# Recognition of a helical DUF3106 domain by a strand-and-loop minibinder

The target is the DUF3106 domain-containing protein from Gammaproteobacteria.

Target sequence: MKFFGLLLFFIAYTTQVFANDCLYQRFETYANLQVEWQKDFTELIVSKFPELSDVAERNKKQQLALIRQRFVAFSIYLKTSPEKIQRQKAINQWVDLSPEVKEDLSLKYPEFKNALEKVNSFKAMPSHKDGEKLREILRTEIVPSHEFTGRLETFNSNVETLNDGSCR

Starting binder, the first parent: MDDDVDLDVDVDDDDDDDDDVKILKQFAPPKPHMRIYEVEKGNKRLFVSVYRNKNGDIVVRPFFIFFL

Modelled complex:
């Protein structure tokens, strides 16, 4: 009868599920690396300049909101429109978050609207009184240091391992 | 490394993806193949790393973003 057609259907179906699971795991690992980087970076700032803890923590929370927004968009595309994931690019470019894309996703998906509202809540806050001081110490003390640049190289190297493997 | 690196910065917040990228500072290169810049794009100030990956692509990766 049609047993051969059913077998081919099951093989194709399971192949698609494994590919999506692989992409999901890879992007989840990327998001986790970014979260750990933001935590480590903030801890470095606060350990050397504890008077900047408030502005550094606010900035960390804002970065975490941005990471989550992109992950939510990725998760939506993986389920609904996996061809929109730009797999051939470096992983930081897999998801296009242009204003048009953000508007479209926000109208269609409550979970993305929620993530975008969190990001926008930080943008609506007034500039922090210590924001310029934080930028100055990053420019003059932290970014030029060997401790920071070694950590940055390790972070970039870890992210690049996510670009090498193929998800079928 | 060259001073005229064309930076196509893909930030996590793309509200102003048509805005030009202005280099505010180029740091001393920490490695022969990595550059670090402070840049402005729209209402954002960013620190970015730029390096060549294993495939030969130039990767621009923000590692810290300030909103003005």
């Amino acid at each position: 009868m049609k047993f051969f057609g059913l077998l081919l259907f099951f093989i194709a179906y399971t192949t698609q599920v494994f590919a999506n699971d692989c992409l999901y795991q890879r992007f989840e690992t990327y998001a986790n690396l970014q979260v750990e980087w933001q935590k480590d970076f903030t801890e470095l700032i606060v350990s050397k300049f504890p008077e900047l803890s408030d502005v550094a923590e606010r900035n960390k929370k804002q970065q975490l909101a941005l990471i989550r927004q992109r992950f939510v968009a990725f998760s939506i595309y993986l389920k609904t429109s996996p061809e929109k994931i730009q797999r051939q690019k470096a992983i930081n470019q897999w998801v296009d978050l242009s204003p048009e894309v953000k508007e479209d996703l926000s109208l269609k998906y409550p979970e993305f609207k929620n993530a975008l509202e969190k990001v926008n809540s930080f943008k609506a806050m007034p500039s922090h009184k210590d924001g310029e001081k934080l930028r100055e110490i990053l420019r003059t003390e932290i970014v030029p240091s060997h401790e920071f640049t070694g950590r940055l190289e390790t972070f970039n190297s870890n992210v690049e391992t996510l670009n090498d493997g193929s998800c079928r | 490394m060259d001073d005229d690196v064309d930076l196509d910065v893909d930030v996590d917040d793309d509200d102003d993806d048509d805005d030009d990228v202005k280099i505010l500072k180029q740091f001393a290169p920490p490695k022969p193949h990595m550059r670090i810049y402070e840049v402005e794009k729209g209402n954002k100030r960013l620190f970015v790393s730029v390096y060549r990956n294993k495939n030969g692509d130039i990767v621009v990766r923000p590692f810290f973003i300030f909103f003005l």

Every structure here was modelled, and whether a mutation strengthened, weakened or preserved binding was likewise judged by computation, not by measurement.

## 1. Valine 11, aspartate 13, methionine 34 and leucine 68

The first step combined four loop mutations: valine 11 to leucine, aspartate 13 to glutamate, methionine 34 to alanine and leucine 68 to phenylalanine. The combination was predicted to bind more weakly, so the parent stayed. Asp13 had paired with the target's Lys102 and Lys123; Glu13 lost both salt bridges despite keeping its charge. Ala34 kept only slight contact with target Glu153 and Asn156. Residue 11 touched nothing before or after, and residue 68 stayed marginal. The lost charge pairing may have contributed.

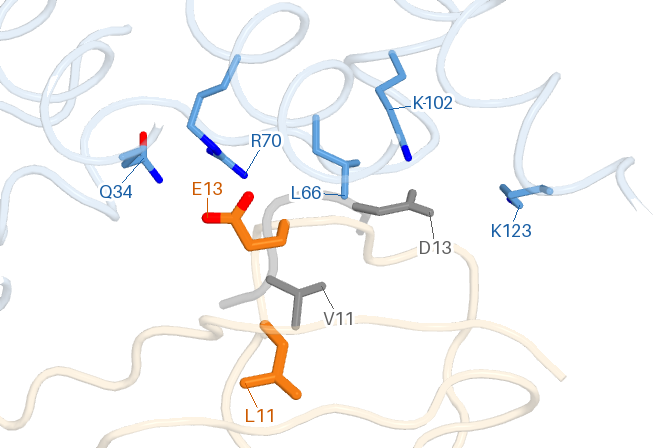
Aspartate 13 to glutamate and valine 11 to leucine, with the old side chain in gray, the new one in orange and target residues, including Leu66, Lys102 and Lys123, in blue. The close-ups each come from a single predicted structure, whose polar contacts are dashed; a bond that most other predictions lack is treated as absent in the text.

## 2. Lysine 25 and proline 30

Lysine 25 to methionine, on the first strand, was joined by proline 30 to valine in the next loop. Computed binding held about level, and the parent was kept. Met25 still lay against the target's Arg139, as Lys25 had. Val30 kept Pro30's contact with target Thr149 and added Glu153, but the binder's neighboring Lys31 lost its salt bridge to that same glutamate. These gains and losses may have offset each other.

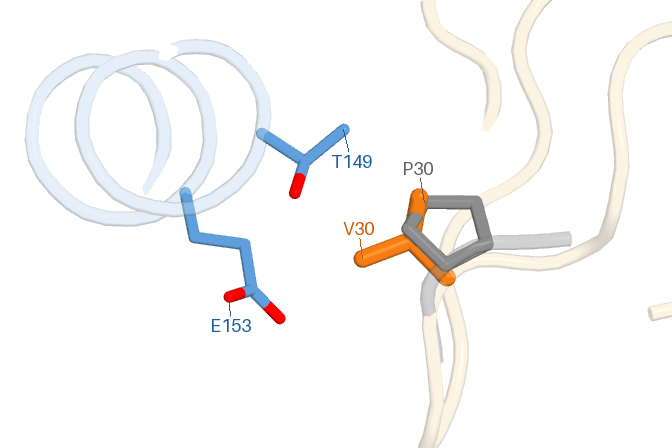
Proline 30 to valine, near the target's Thr149 and Glu153.

## 3. Isoleucine 36, phenylalanine 47, phenylalanine 63 and phenylalanine 66

Four strand mutations came together: isoleucine 36 to glutamine, phenylalanine 47 to glutamine, phenylalanine 63 to histidine and phenylalanine 66 to leucine. Predicted affinity fell sharply, and the parent remained. In it, Ile36 met target Val143 and Leu152, Phe47 met Leu138, and Phe66 met Leu134, Arg135 and Leu138. Phe63 lay among Trp37, Val143, Phe148 and Leu152. With the mutations, the model could not place the binder reliably, so no new contacts can be read. Putting three more polar side chains against a largely nonpolar surface probably cost binding, though the share of each is unknown.

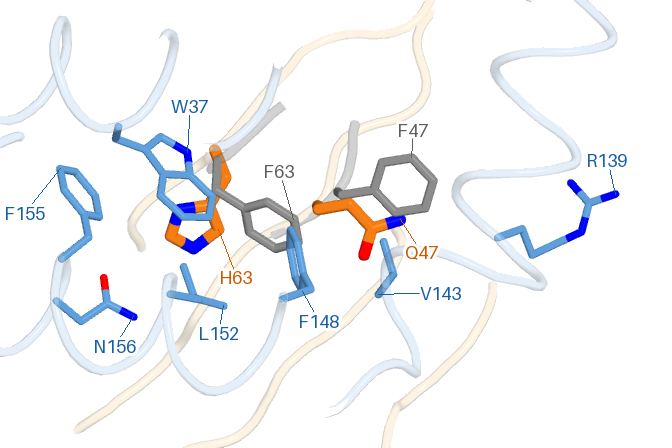
Phenylalanine 63 to histidine and phenylalanine 47 to glutamine, near the target's Trp37, Val143, Phe148 and Leu152.

## 4. Aspartate 14, glutamate 38 and valine 60

This step paired a loop mutation, aspartate 14 to glutamate, with two on strands, glutamate 38 to alanine and valine 60 to isoleucine. The trio was predicted to bind more weakly and was dropped. Glu14 gained a salt bridge to the target's Lys123 and packed against Pro99 and Lys102. Ala38, however, gave up Glu38's salt bridges to target Arg135 and Arg139, and residue 60 lost its backbone hydrogen bond to Asn92. Removing a negative charge facing two arginines plausibly outweighed the new pairing.

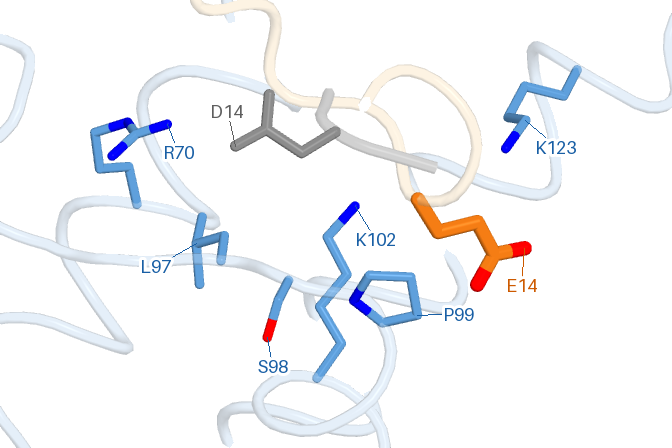
Aspartate 14 to glutamate, near the target's Pro99, Lys102 and Lys123.

## 5. Phenylalanine 47, phenylalanine 67 and leucine 68

Phenylalanine 47 to leucine and phenylalanine 67 to tyrosine, both on strands, were tested with leucine 68 to phenylalanine at the chain end. Computed binding was essentially unchanged, and the parent stood. Leu47 made only slight contact with target Leu138 and Val143. Tyr67 kept Phe67's packing on Gln62 and Leu66. Phe68 turned a marginal position into a broad contact with Val55, Asn59, Gly131, Leu134 and Arg135. That added aromatic surface may have compensated for the smaller residue 47.

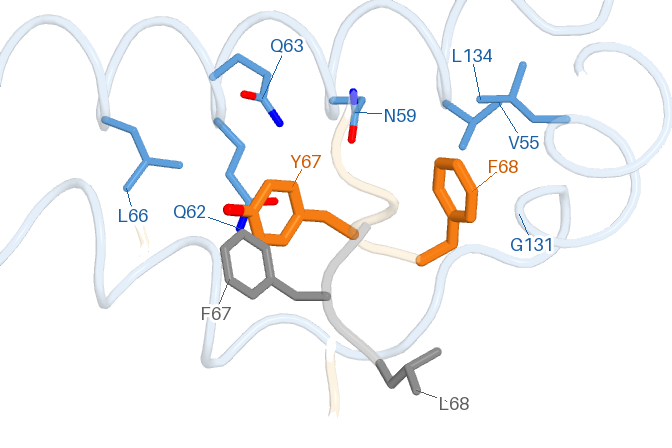
Leucine 68 to phenylalanine and phenylalanine 67 to tyrosine, near the target's Val55, Leu66, Gly131 and Leu134.

## 6. Aspartate 14 and asparagine 55

Two loop mutations, aspartate 14 to glycine and asparagine 55 to lysine, made up this step. The pair was predicted to bind more tightly and became the new parent. Asp14 had only grazed the target's Leu97, Pro99 and Lys102; Gly14 made similarly slight contact with Leu97, Ser98 and Pro99. Lys55 came close to Asn163, where Asn55 had touched nothing. The backbone hydrogen bond from binder Val60 to target Asn92 disappeared. These contacts do not explain the gain.

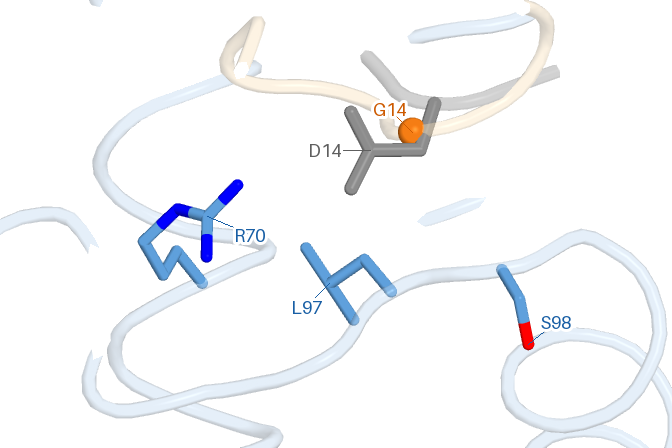
Aspartate 14 to glycine, near the target's Leu97 and Ser98.

## 7. Aspartate 12, aspartate 15, serine 49 and phenylalanine 66

Here the loop mutations aspartate 12 to glutamate and aspartate 15 to asparagine joined serine 49 to aspartate and phenylalanine 66 to asparagine on strands. Predicted affinity barely moved, and the parent was retained. Glu12 still packed on target Leu66 and formed a salt bridge with Arg70. Asn15 lost the pairing with Lys102 and Lys123, while Asp49 kept Ser49's contacts with Leu152 and Asn156. Asn66 exchanged packing on Gly131 for a hydrogen bond to Arg135. The new polar contacts may have balanced the lost salt bridges.

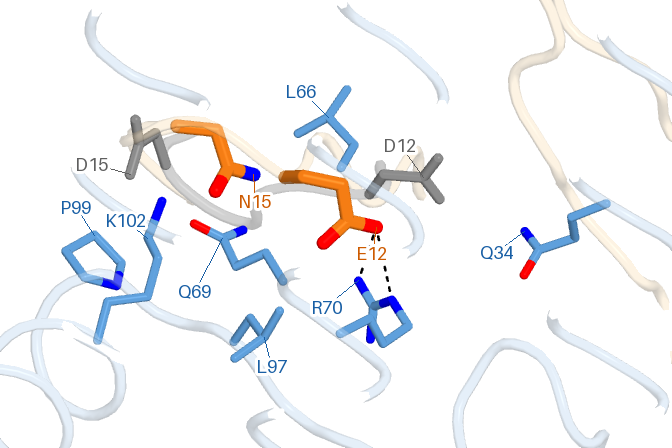
Aspartate 12 to glutamate and aspartate 15 to asparagine, near the target's Leu66, Arg70, Pro99 and Lys102.

## 8. Serine 49, arginine 61 and phenylalanine 67

Three strand mutations followed: serine 49 to histidine, arginine 61 to lysine and phenylalanine 67 to threonine. Computed binding went down, leaving the parent in place. His49 preserved the contacts with target Leu152 and Asn156. Lys61 kept a positive charge but lost Arg61's salt bridge to Glu160, its hydrogen bond to Asn156 and its firm packing on Phe155 and Val159. Thr67 gave up the packing on Gln62, Leu66 and Lys123, gaining a backbone hydrogen bond to Ser127. Lost contact at residues 61 and 67 probably mattered, but the step cannot separate them.

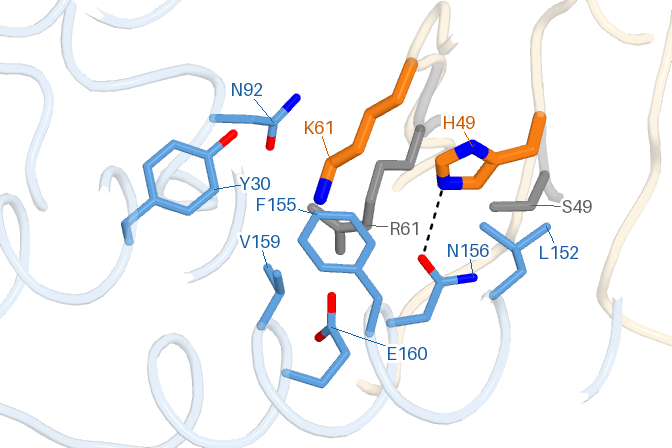
Arginine 61 to lysine and serine 49 to histidine, near the target's Asn156, Val159 and Glu160.

## 9. Aspartate 20, phenylalanine 27 and phenylalanine 66

The mutations were aspartate 20 to glutamate in a loop, phenylalanine 27 to leucine on the first strand and phenylalanine 66 to methionine on the fourth. Together they raised predicted affinity, and the design became the parent. Residue 20 touched nothing in either form. Leu27 stayed on target Arg139 and Val143 but left Pro144. Met66 kept Phe66's contacts with Gly131 and Arg135 and added Leu134. A nonpolar methionine beside that leucine may have helped.

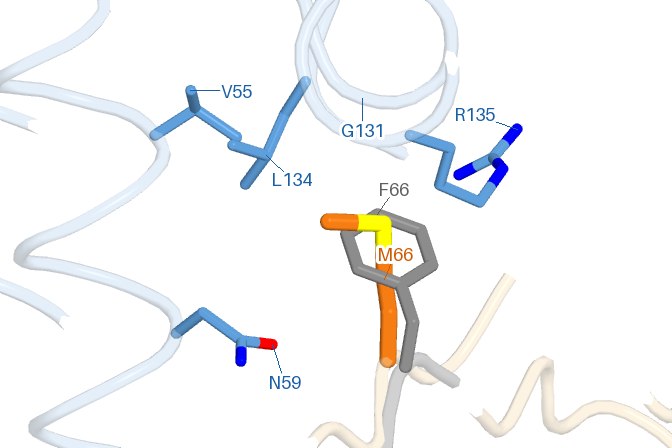
Phenylalanine 66 to methionine, near the target's Gly131, Leu134 and Arg135.

## 10. Isoleucine 36, glutamate 38, asparagine 53 and phenylalanine 67

This step placed four mutations on strands: isoleucine 36 to valine, glutamate 38 to valine, asparagine 53 to lysine and phenylalanine 67 to methionine. The predicted loss of binding was large, and the parent was kept. Val36 lost Leu152 but held Val143. Val38 packed on the target's Arg139 without Glu38's salt bridge. Lys53 replaced a hydrogen bond to Glu160 with a salt bridge, while Met67 kept Lys123 but lost Gln62 and Leu66. Losing the charge pairing at residue 38 may explain part of the drop.

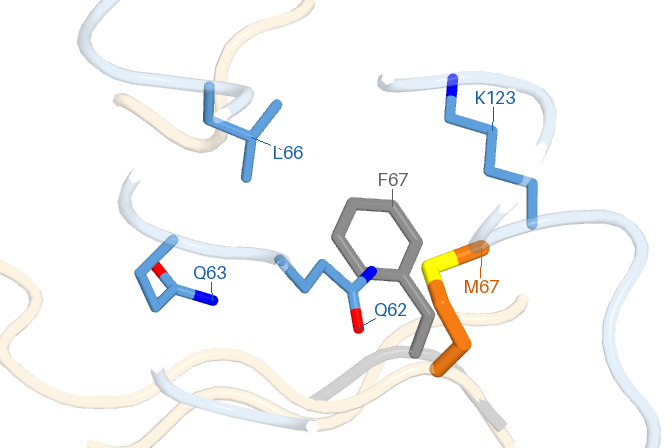
Phenylalanine 67 to methionine, near the target's Gln62, Leu66 and Lys123.

## 11. Aspartate 10 and lysine 31

Two loop mutations, aspartate 10 to histidine and lysine 31 to aspartate, were predicted to leave binding about the same, so the parent did not change. Asp10 had lightly touched target Asn92 and Gln93; His10 packed on Gln93. Asp31 lost Lys31's packing on Thr149 and put a negative charge near Glu153 in place of a salt bridge. Better contact at residue 10 may have offset that repulsion.

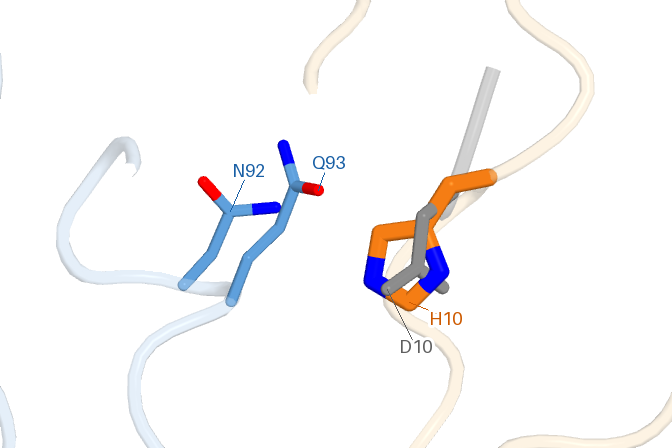
Aspartate 10 to histidine, near the target's Asn92 and Gln93.

## 12. Aspartate 6, aspartate 10 and arginine 35

Aspartate 10 to histidine returned, now with aspartate 6 to lysine in the same long loop and arginine 35 to glutamine on the second strand. Computed binding was again nearly level, and the parent remained. His10 packed on target Gln93 and formed a hydrogen bond with Asn92. Residues 6 and 35 had no contact in either form, so their mutations probably had little direct effect.

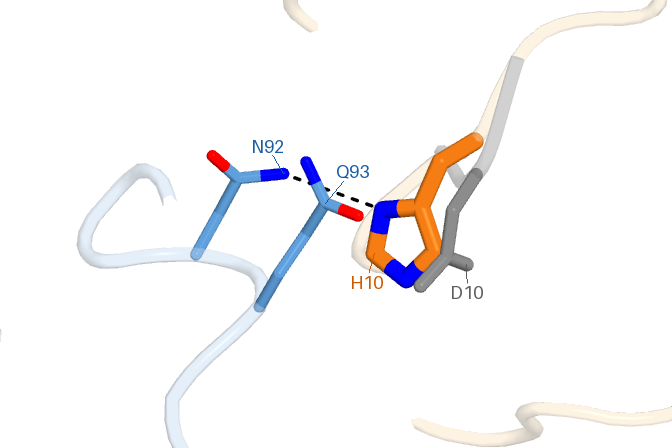
Aspartate 10 to histidine, tested alongside the mutations at residues 6 and 35, near the target's Asn92 and Gln93.

## 13. Aspartate 13 and isoleucine 36

Aspartate 13 to glutamine in the loop was combined with isoleucine 36 to glutamate on the second strand. Predicted affinity stayed about the same, and the parent was not replaced. Residue 13 touched target Leu66 only lightly in both forms. Glu36 kept Val143 but lost Ile36's packing on Leu152. Nearby, the side chain of binder Lys31 gained hydrogen bonds to the backbone of Val143 and to Thr149, which may have made up for the loss.

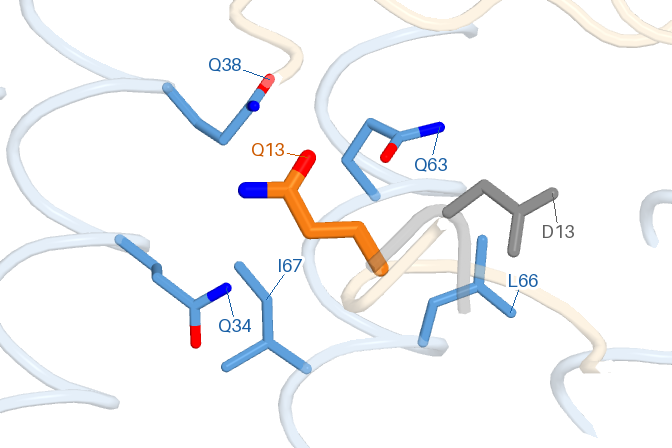
Aspartate 13 to glutamine, near the target's Gln34, Gln63 and Leu66.

## 14. Methionine 34, arginine 45 and leucine 68

The mutations were methionine 34 to leucine in a loop, arginine 45 to methionine on the third strand and leucine 68 to threonine at the chain end. The set was predicted to bind more weakly, and the parent stayed. Leu34 kept target Leu152 and added Glu153. Met45 still packed on Arg135 while removing a positive charge from near Arg135 and Arg139. Thr68 lost Leu68's slight contacts, and binder Phe63 lost its backbone hydrogen bond to Trp37. The direct contacts do not clearly account for the result.

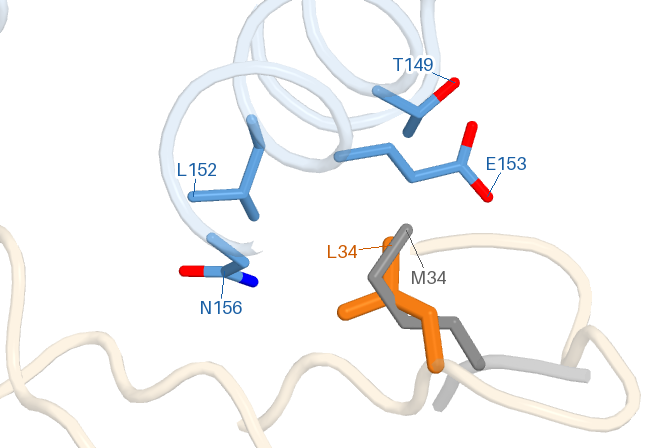
Methionine 34 to leucine, near the target's Leu152 and Glu153.

## 15. Phenylalanine 47, arginine 61, isoleucine 65 and leucine 68

Three strand mutations, phenylalanine 47 to leucine, arginine 61 to tyrosine and isoleucine 65 to glutamate, were joined by leucine 68 to tyrosine. Computed binding dropped, and the parent was kept. Leu47 retained only Leu138 from a contact that had included target Arg135, Arg139 and Val143. Tyr61 packed on Trp37 and Phe155 but lost the salt bridge to Glu160. Glu65 lost its backbone hydrogen bonds to Asn59 and Gln63, and Tyr68 touched nothing. Replacing a charged arginine opposite a glutamate was probably unfavorable.

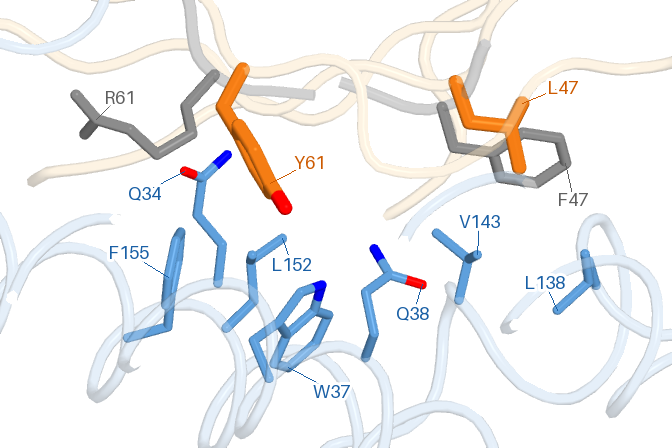
Arginine 61 to tyrosine and phenylalanine 47 to leucine, near the target's Trp37, Leu138, Val143 and Phe155.

## 16. Aspartate 10, alanine 28, proline 29 and tyrosine 51

Three loop mutations, aspartate 10 to histidine, alanine 28 to lysine and proline 29 to asparagine, accompanied tyrosine 51 to phenylalanine on the third strand. The combination was predicted to bind more tightly and replaced the parent. His10 packed on target Gln93, Lys28 lightly touched Val143 and Pro144, and Asn29 gained Thr149. Next to them, binder Pro30 reached Pro144, Ser145 and His146. Phe51 kept the packing on Asn156 and Glu160 but lost Tyr51's hydrogen bond to Glu160. The broader loop contact may have outweighed that loss.

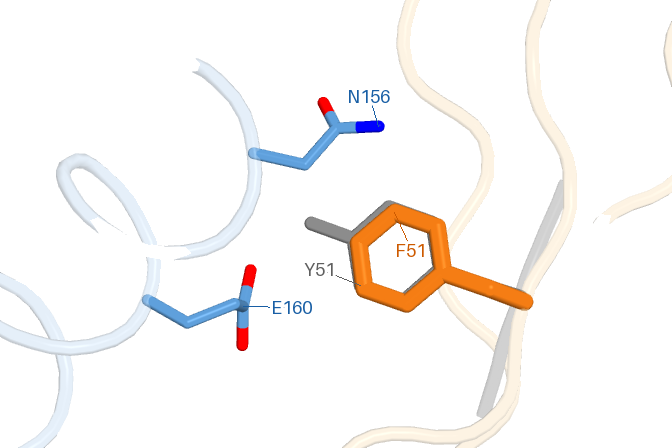
Tyrosine 51 to phenylalanine, near the target's Asn156 and Glu160.

## The final design

The design from step 16 was the overall best, predicted to bind far more tightly than the starting binder.

Final binder: MDDDVDLDVHVDDGDDDDDEVKILKQLKNPKPHMRIYEVEKGNKRLFVSVFRNKKGDIVVRPFFIMFL

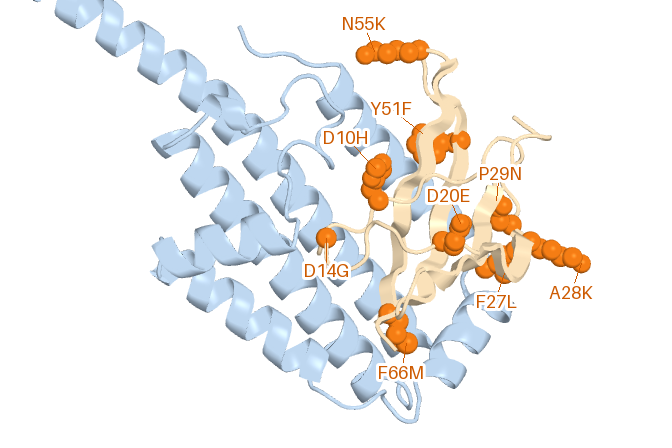
The whole modelled complex, with the target in pale blue, the binder in pale orange and the side chains that differ from the start as orange spheres.

## What this target wants from a binder

The predictions favor nonpolar side chains on the strands. Phe63 fills the site around target Trp37, Val143, Phe148 and Leu152, and Phe47 covers Leu138 and Val143. Polar replacements at both came in a step that failed badly, though alongside others. Leucine at 47 gave mixed results. An aromatic residue looks safest at 67, where tyrosine was tolerated while threonine and methionine appeared in weaker combinations. Position 66 is more forgiving: methionine was in an improved design, and asparagine was tolerated.

Charge needs matching. Glu38 suits target Arg139, and both of its nonpolar replacements came in weaker designs. Arg61 suits Glu160 and the nearby Phe155 and Val159; neither lysine nor tyrosine kept all those contacts. Acidic loop residues can pair with Lys102 and Lys123, yet no single one proved essential: residue 15 tolerated asparagine, and glycine at 14 was part of a gain.

Histidine at 10, near Gln93, was tolerated or part of a gain. Phenylalanine at 51 also belonged to an improved design, so the tyrosine hydroxyl seems dispensable there. The predictions advise against removing Glu38's charge, trimming Arg61 or making several strand positions polar at once. Because most mutations were tested together, these are preferences to test singly, not settled rules.